Target, a YcfA family protein from Cyanophyceae: MPKKIRELKLMLLKAGFELIPKRGKGSHAIYQYPGTTIRVNLPGKDGSDAKPYSEKQVKQAIQRAKNES

Starting nanobody, numbered sequentially along the chain: EVQLLESGGGEVQPGGSLRLSCAASGFTSSNYILSWYRQAPGKQREWVSTIFSDGPIYYAESVKGRFTISRDNAKNTLYLQMSSLRAEDTAVYYCAKMYYAEDEDDEVEYGMYWGQGTLVTVKP

Predicted complex (target, then binder):
């Protein structure tokens, strides 16, 4: 089964990513690993199914954060 | 402006219980994530528990069955009920609030906000 968007958000939070402060329109939240340029844009509502590419991008970003920290 | 203030930390015997509180002010977003983290001396900050605004709750494996996250929306307060405490639970505990827009046309302020921390010490 595909993961929910909230599960991907949880993965990022567990890995130490933080939501970038901003003001503006949209459901597009950008997470950044502090002290790096590693960012993930994770659109969608918490209860929605994540698309496979979003899950892949989240996993890749977390791996990059581990390698670069 | 957003302010988070933790309280309820202290010293406790192994097997004891504590309830941490996190008073929040300055925001009323309908979409948010409330979390507890902890940082033991000499270690990286560790995720403990998260509650989503629509209700789903998650725990780190190390605390499942012993800790309960909850909230009181009327008081704008997040809680962490800790029981069966162990020496390895000794840490500074932080609350965090993250909020974001649900609707793409809404203008909102996004952010992740941290409290100052409250110390929990479980005696050996």
């Amino acid at each position: 089964m595909p993961k929910k968007i909230r599960e991907l958000k949880l993965m990022l939070l567990k890995a130490g990513f933080e939501l970038i402060p901003k003001r503006g329109k949209g459901s597009h939240a950008i997470y950044q690993y502090p002290g790096t340029t590693i960012r993930v844009n994770l659109p969608g509502k918490d209860g929605s199914d994540a698309k496979p590419y979003s899950e892949k991008q989240v996993k890749q970003a977390i791996q990059r954060a581990k390698n670069e920290s | 402006e957003v302010q988070l203030l933790e309280s309820g930390g202290g010293e406790v015997q192994p097997g004891g219980s504590l309830r941490l509180s996190c008073a929040a002010s300055g925001f009323t977003s309908s979409n948010y994530i409330l979390s507890w983290y902890r940082q033991a001396p000499g270690k990286q900050r560790e995720w403990v528990s998260t509650i989503f605004s629509d209700g789903p709750i998650y725990y780190a494996e190390s605390v499942k069955g012993r800790f309960t996250i909850s909230r009181d929306n009327a008081k704008n307060t997040l809680y962490l009920q800790m029981s069966s405490l162990r020496a390895e639970d000794t840490a500074v505990y932080y609350c965090a609030k993250m909020y974001y827009a649900e609707d793409e046309d809404d203008e909102v302020e996004y952010g992740m906000y941290w409290g100052q921390g409250t110390l929990v010490t479980v005696k050996p």

All structures and binding changes here are computational predictions, unconfirmed by measurement.

## Mutant 1

With Met98Ile + Tyr100Ile, predicted binding stays about where it was. In the binder's CDR3, Ile98 keeps methionine's contacts with target Leu13 and Leu19 but no longer reaches Tyr31. Ile100 gives up tyrosine's packing and hydrogen bond with target Asp46 and only grazes Lys9 and Gly44. The contacts do not explain why these losses are tolerated. The starting nanobody remains the parent sequence.

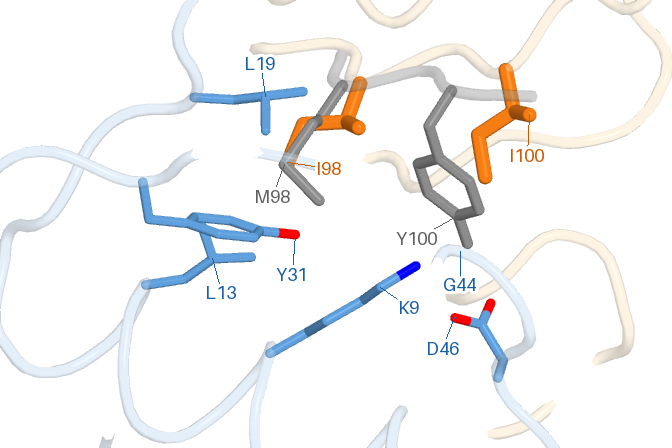
Met98Ile + Tyr100Ile, with old side chains in gray, new ones in orange, and target residues including Leu13, Tyr31 and Asp46 in blue. The close-ups each come from a single predicted structure, whose polar contacts are dashed; the text counts only contacts that most of the models share.

## Mutant 2

The binder receives Phe52His + Glu107Trp, and the predicted outcome is a decline in binding. In the parent sequence, Phe52 of CDR2 rests against target Arg6 and Asp46, while Glu107 of CDR3 just brushes target Gly24. The mutant cannot be placed reliably on the target, so either the more polar histidine or the bulky tryptophan could be responsible. Neither is kept.

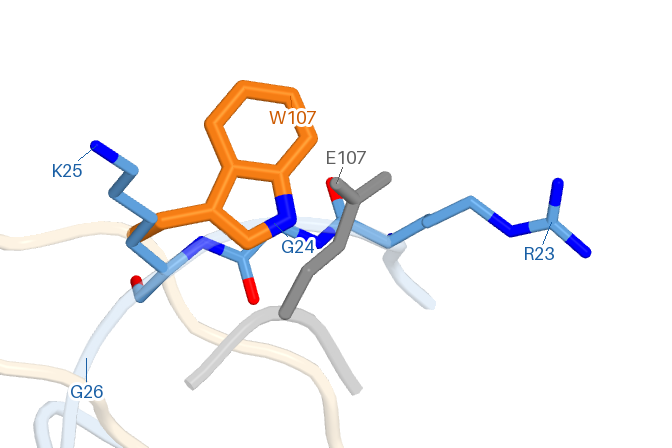
Glu107Trp laid onto the parent sequence's pose, beside target Arg23 to Gly26.

## Mutant 3

The Tyr99Val + Tyr110Ser mutant is predicted to bind far more tightly than the parent sequence. Both sites are in CDR3, where residue 99 only skims target Leu19 before and after. Ser110 sheds tyrosine's packing against target Leu19 and Lys22, keeps the main-chain hydrogen bond with Lys22, and also bonds to that backbone through its hydroxyl. Binder Glu102 gains a hydrogen bond to the backbone of target Asp46, despite their like charges. A small polar residue may let CDR3 settle against the target loop, although valine could contribute too. This becomes the parent sequence.

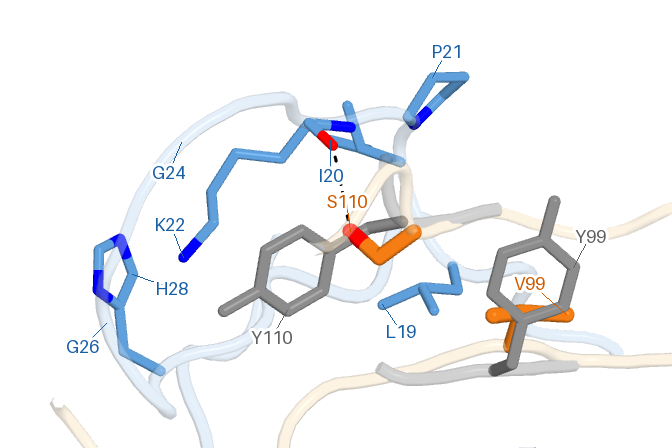
Tyr99Val + Tyr110Ser with target residues including Leu19, Pro21 and Lys22.

## Mutant 4

Applied to the parent sequence, Phe52Lys + Glu107Asp strongly disfavors predicted binding. Beforehand, binder Phe52 lies against target Arg6 and Asp46, and binder Glu107 against target Gly24 and Lys25. No dependable pose emerges for the mutant. Replacing an aromatic ring with a positive charge beside Arg6 is a plausible cause, but the shorter acid at 107 may also matter. Both mutations are dropped.

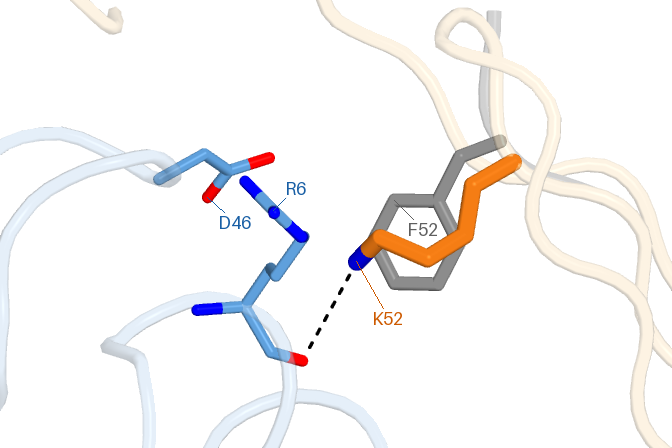
Phe52Lys with target Arg6 and Asp46.

## Mutant 5

When it comes to Glu104Asp + Gly111Arg, predicted binding gets worse. In CDR3, Asp104 preserves the hydrogen bonds to target Gly26 and Ser27, and Arg111 leans on target Pro21, which glycine hardly reaches. Elsewhere, binder Ile33, Thr50 and Glu107 lose their packing with target Leu13, Leu10 and Gly24, respectively. Accommodating arginine may shift the whole binder. The parent sequence stands.

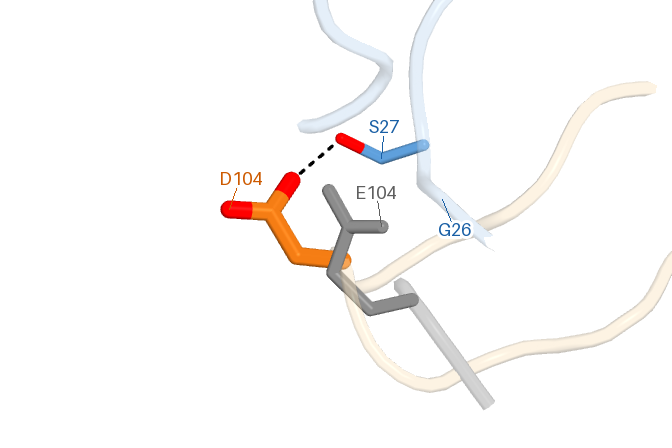
Glu104Asp with target Gly26 and Ser27.

## Mutant 6

The change is Met98Val + Asp106Glu, and the computed outcome is improved binding. Binder Val98 lets go of target Tyr31 but still meets Leu13 and Leu19, suggesting that a compact hydrophobic side chain suffices for this patch. CDR3 residue 106 stays at the fringe of target Gly24 to Gly26. Framework Tyr37 recovers a hydrogen bond to the backbone of target Leu13, while binder Asp54 moves near the like-charged target Asp46. Neither mutation can be credited alone, and both enter the parent sequence.

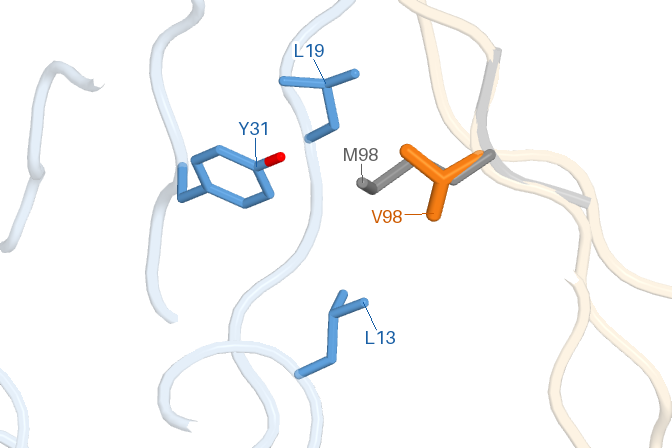
Met98Val with target Leu13, Leu19 and Tyr31.

## Mutant 7

The modelled complex with Phe52Val + Glu104Ser + Glu109Gln is less tight than that of the parent sequence. Binder Val52 touches target Arg6 but no longer Asp46, and nearby binder Pro56 comes away from Arg6. In CDR3, Ser104 retains the backbone bond with target Gly26 but loses the bond to Ser27, and neutral Gln109 forfeits the salt bridge with target Arg23. Any of these losses could count, and the mutant is set aside.

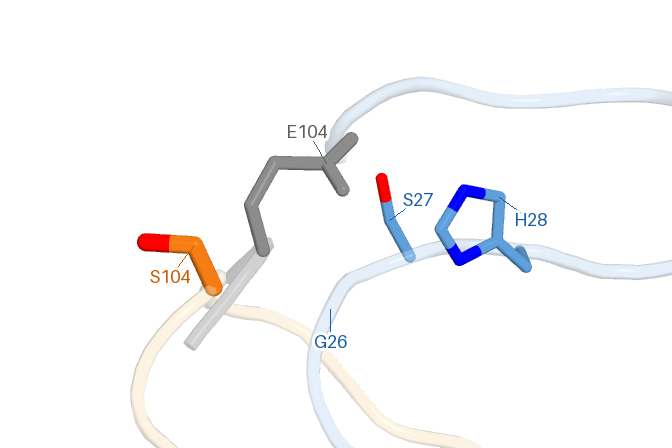
Glu104Ser with target Gly26, Ser27 and His28.

## Mutant 8

Introducing Glu102Asp + Gly111Pro is predicted to disfavor binding heavily. In the parent sequence, CDR3 Glu102 lies along target Gly44 and Lys45 and bonds to the Asp46 backbone, while binder Gly111 lightly touches target Leu19 to Pro21. The mutant's placement is too uncertain to assign contacts. Proline may distort the backbone next to binder Ser110, and aspartate shortens the reach of residue 102. Neither is carried forward.

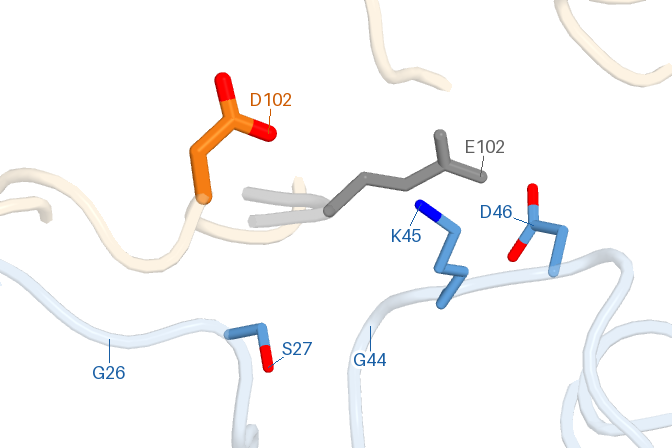
Glu102Asp laid onto the parent sequence's pose, with target Gly26, Ser27 and Gly44 to Asp46.

## Mutant 9

With Glu102Trp + Glu104Asn, modelled binding gets worse. Binder Trp102 contacts target Lys45 but loses Gly44 and the bond to Asp46, and binder Asn104 has no lasting partner. Binder Phe52 picks up target Leu10, but binder Asp103 and Glu109 lose salt bridges with target Lys45 and Arg23, and binder Val108 loses its backbone bond with target Gly24. Removing these acids seems to loosen CDR3 from a basic surface. The parent sequence is unchanged.

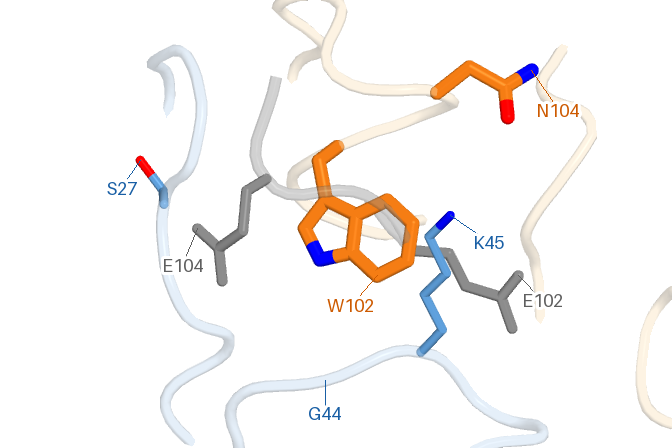
Glu102Trp + Glu104Asn with target Ser27, Gly44 and Lys45, the old binder laid onto the new pose.

## Mutant 10

The binder takes on Glu102Asp + Ser110Tyr, and predicted binding declines. Binder Asp102 keeps the bond to the backbone of target Asp46 but leaves Gly44. Binder Tyr110 spreads over target Leu19, Lys22 and Gly24 to Gly26, trading serine's side-chain bond to Lys22 for bonds to the Lys25 and Gly26 backbones. Meanwhile, binder Asp103, Glu104 and Glu107 lose interactions with target Lys45, Ser27 and Lys25, respectively. The ring may gain its contacts at its neighbors' expense. The mutant is not kept.

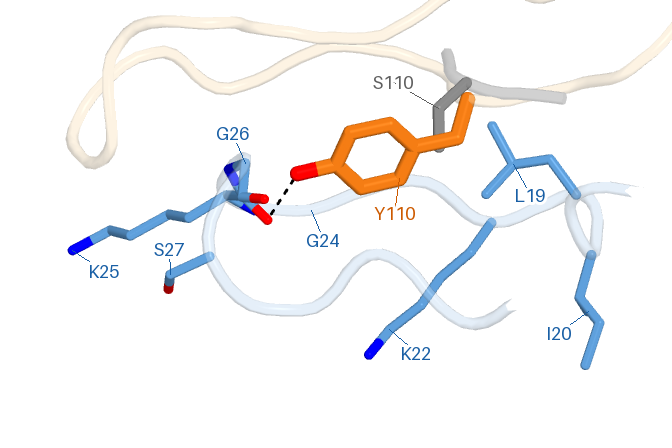
Ser110Tyr with target residues including Leu19, Lys22, Lys25 and Gly26.

## Mutant 11

The Tyr100Ile + Glu106Asp + Ser110Tyr mutant is expected to bind far less tightly than the parent sequence. Binder Ile100 loses target Asp46, residue 106 remains peripheral, and Tyr110 now extends to target His28 and Ala29. Binder Glu102 and Glu104 also lose their hydrogen bonds to target Asp46 and Ser27. Since Tyr100Ile is tolerated in mutant 1, any cost it carries appears to depend on the surrounding sequence. None of the mutations is retained.

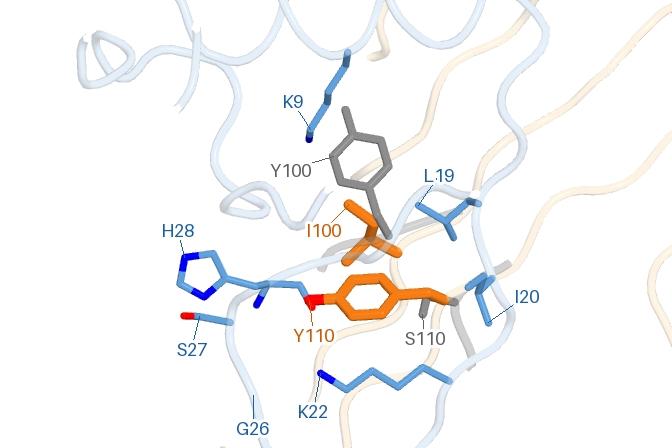
Tyr100Ile + Ser110Tyr with target residues including Lys9, Lys22 and His28.

## Mutant 12

Applied to the parent sequence, Tyr58Met + Val98Tyr sharply disfavors computed binding. Met58 in CDR2 still touches target Leu10. Binder Tyr98 holds target Leu13 but loses Leu19, and framework Trp114 parts from target Glu18. A rigid ring may be too bulky for a site that accepts methionine, isoleucine and valine, though the mutation at 58 could share the blame. The parent sequence stays.

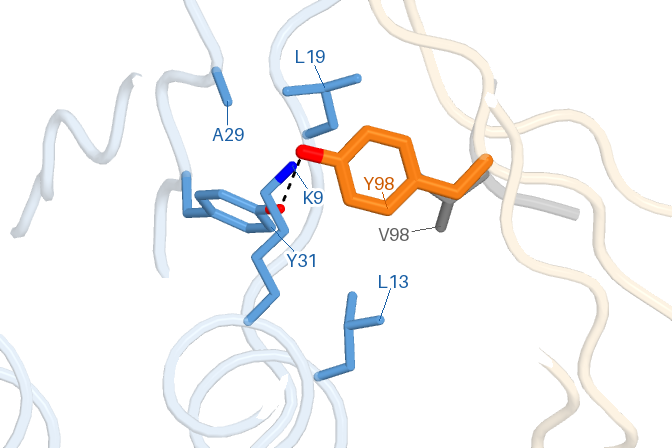
Val98Tyr with target residues including Leu13, Leu19 and Tyr31.

## Mutant 13

For Pro56Val + Glu104Asp, predicted binding gets worse. Val56 in CDR2 sits against target Arg6 as proline does. Binder Asp104 keeps its bonds with target Gly26 and Ser27 and adds a bond to the Ser27 backbone, while binder Asp54 moves away from target Asp46. These contacts do not account for the decline. Both mutations are discarded.

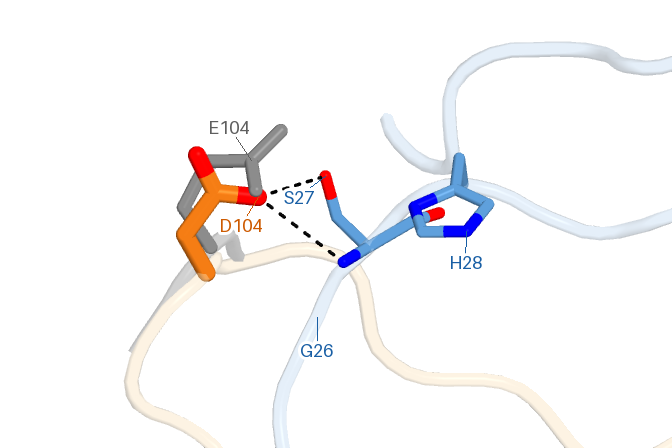
Glu104Asp with target Gly26, Ser27 and His28.

## Mutant 14

The change is Phe52Tyr + Ser110Met, and the modelled outcome is weaker binding. Binder Tyr52 gains a hydrogen bond to the backbone of target Arg6 but leaves Asp46. Binder Met110 nestles against target Lys22 and Ala29, keeping the main-chain bond but lacking serine's hydroxyl. Binder Pro56 loses target Arg6, and binder Val108 its bond with target Gly24, so both larger side chains may displace neighbors. The parent sequence is retained.

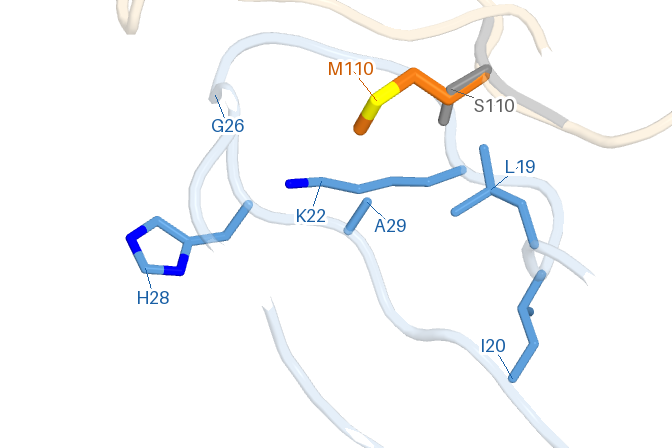
Ser110Met with target residues including Lys22, His28 and Ala29.

## Mutant 15

The complex with Glu104Asp + Glu106Asp + Ser110Tyr is predicted to be less tight than that of the parent sequence. Binder Asp104 loses its hydrogen bonds with target Gly26 and Ser27, and Asp106 stays marginal. Binder Tyr110 directs its hydroxyl to the backbone of target Gly26 instead of Lys22. Asp104 keeps its bonds in mutants 5 and 13, which suggests that tyrosine competes with it for this stretch of loop. The mutant is dropped.

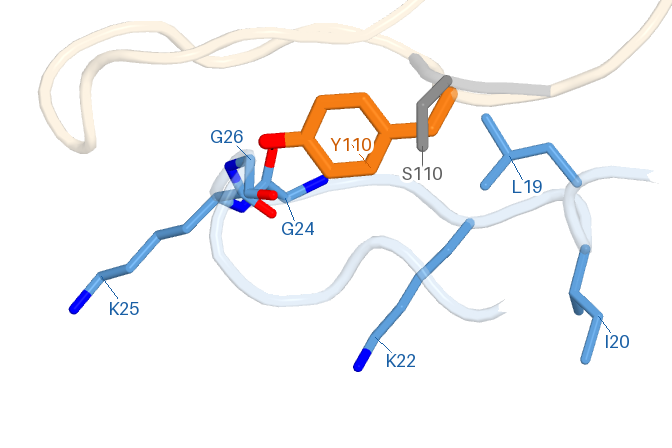
Ser110Tyr with target residues including Lys22 and Gly24 to Gly26.

## Mutant 16

Applied to the parent sequence, Asn31Gly + Leu34Gln + Val99Leu favors predicted binding. CDR1 residues 31 and 34 make no persistent target contact before or after, and binder residue 99 still only grazes target Leu19. The effect is probably indirect: binder Phe52 gains packing with target Leu10, and binder Tyr100 with target Lys9 and Gly44, although binder Asp103 loses its salt bridge with target Lys45. The mutations are kept together, their separate contributions unknown.

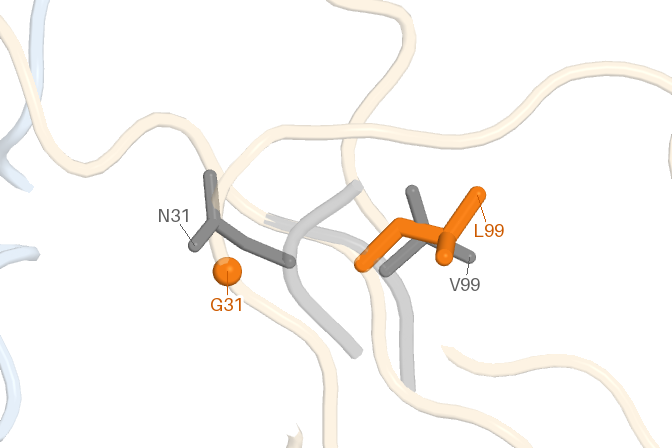
Asn31Gly + Val99Leu, with no target residue close enough to be drawn.

## What the predictions favor

Mutant 16 is the best overall and is predicted to bind far better than the start. It carries Asn31Gly + Leu34Gln + Met98Val + Tyr99Leu + Asp106Glu + Tyr110Ser.

Final sequence: EVQLLESGGGEVQPGGSLRLSCAASGFTSSGYIQSWYRQAPGKQREWVSTIFSDGPIYYAESVKGRFTISRDNAKNTLYLQMSSLRAEDTAVYYCAKVLYAEDEDEEVESGMYWGQGTLVTVKP

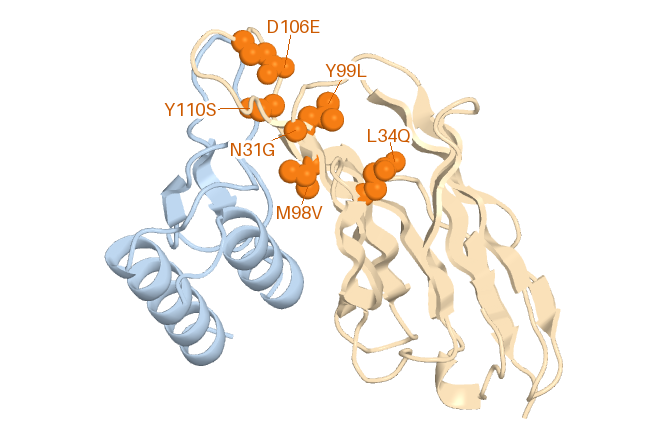
The whole final complex, with the target in pale blue, the binder in pale orange and side chains that differ from the start as orange spheres.

Over the target helix from Arg6 to Lys14, the predictions favor a largely hydrophobic binder face: Ile33, Tyr37, Trp47, Thr50, Phe52, Pro56 and Tyr58, with Asp54 pairing with target Arg6. A compact aliphatic residue at binder position 98 suits target Leu13 and Leu19, while binder Met112 and Trp114 cover target Glu18.

Along the target's basic loops, they favor an acidic CDR3 whose backbone at 104, 108 and 110 pairs with target Gly26, Gly24 and Lys22. Position 110 does best as a small, hydrogen-bonding serine. Binder Tyr100 and Glu102 engage target Gly44 to Asp46, while binder Glu104 and Glu109 reach target Ser27 and Arg23.

Because mutations always come in groups, the things to avoid are inferred: bulky residues at binder position 110, a ring at 98, replacing Phe52 or Gly111, and shortening or neutralizing the contacting glutamates. Extra contacts from one side chain bring no predicted benefit here when its neighbors lose theirs.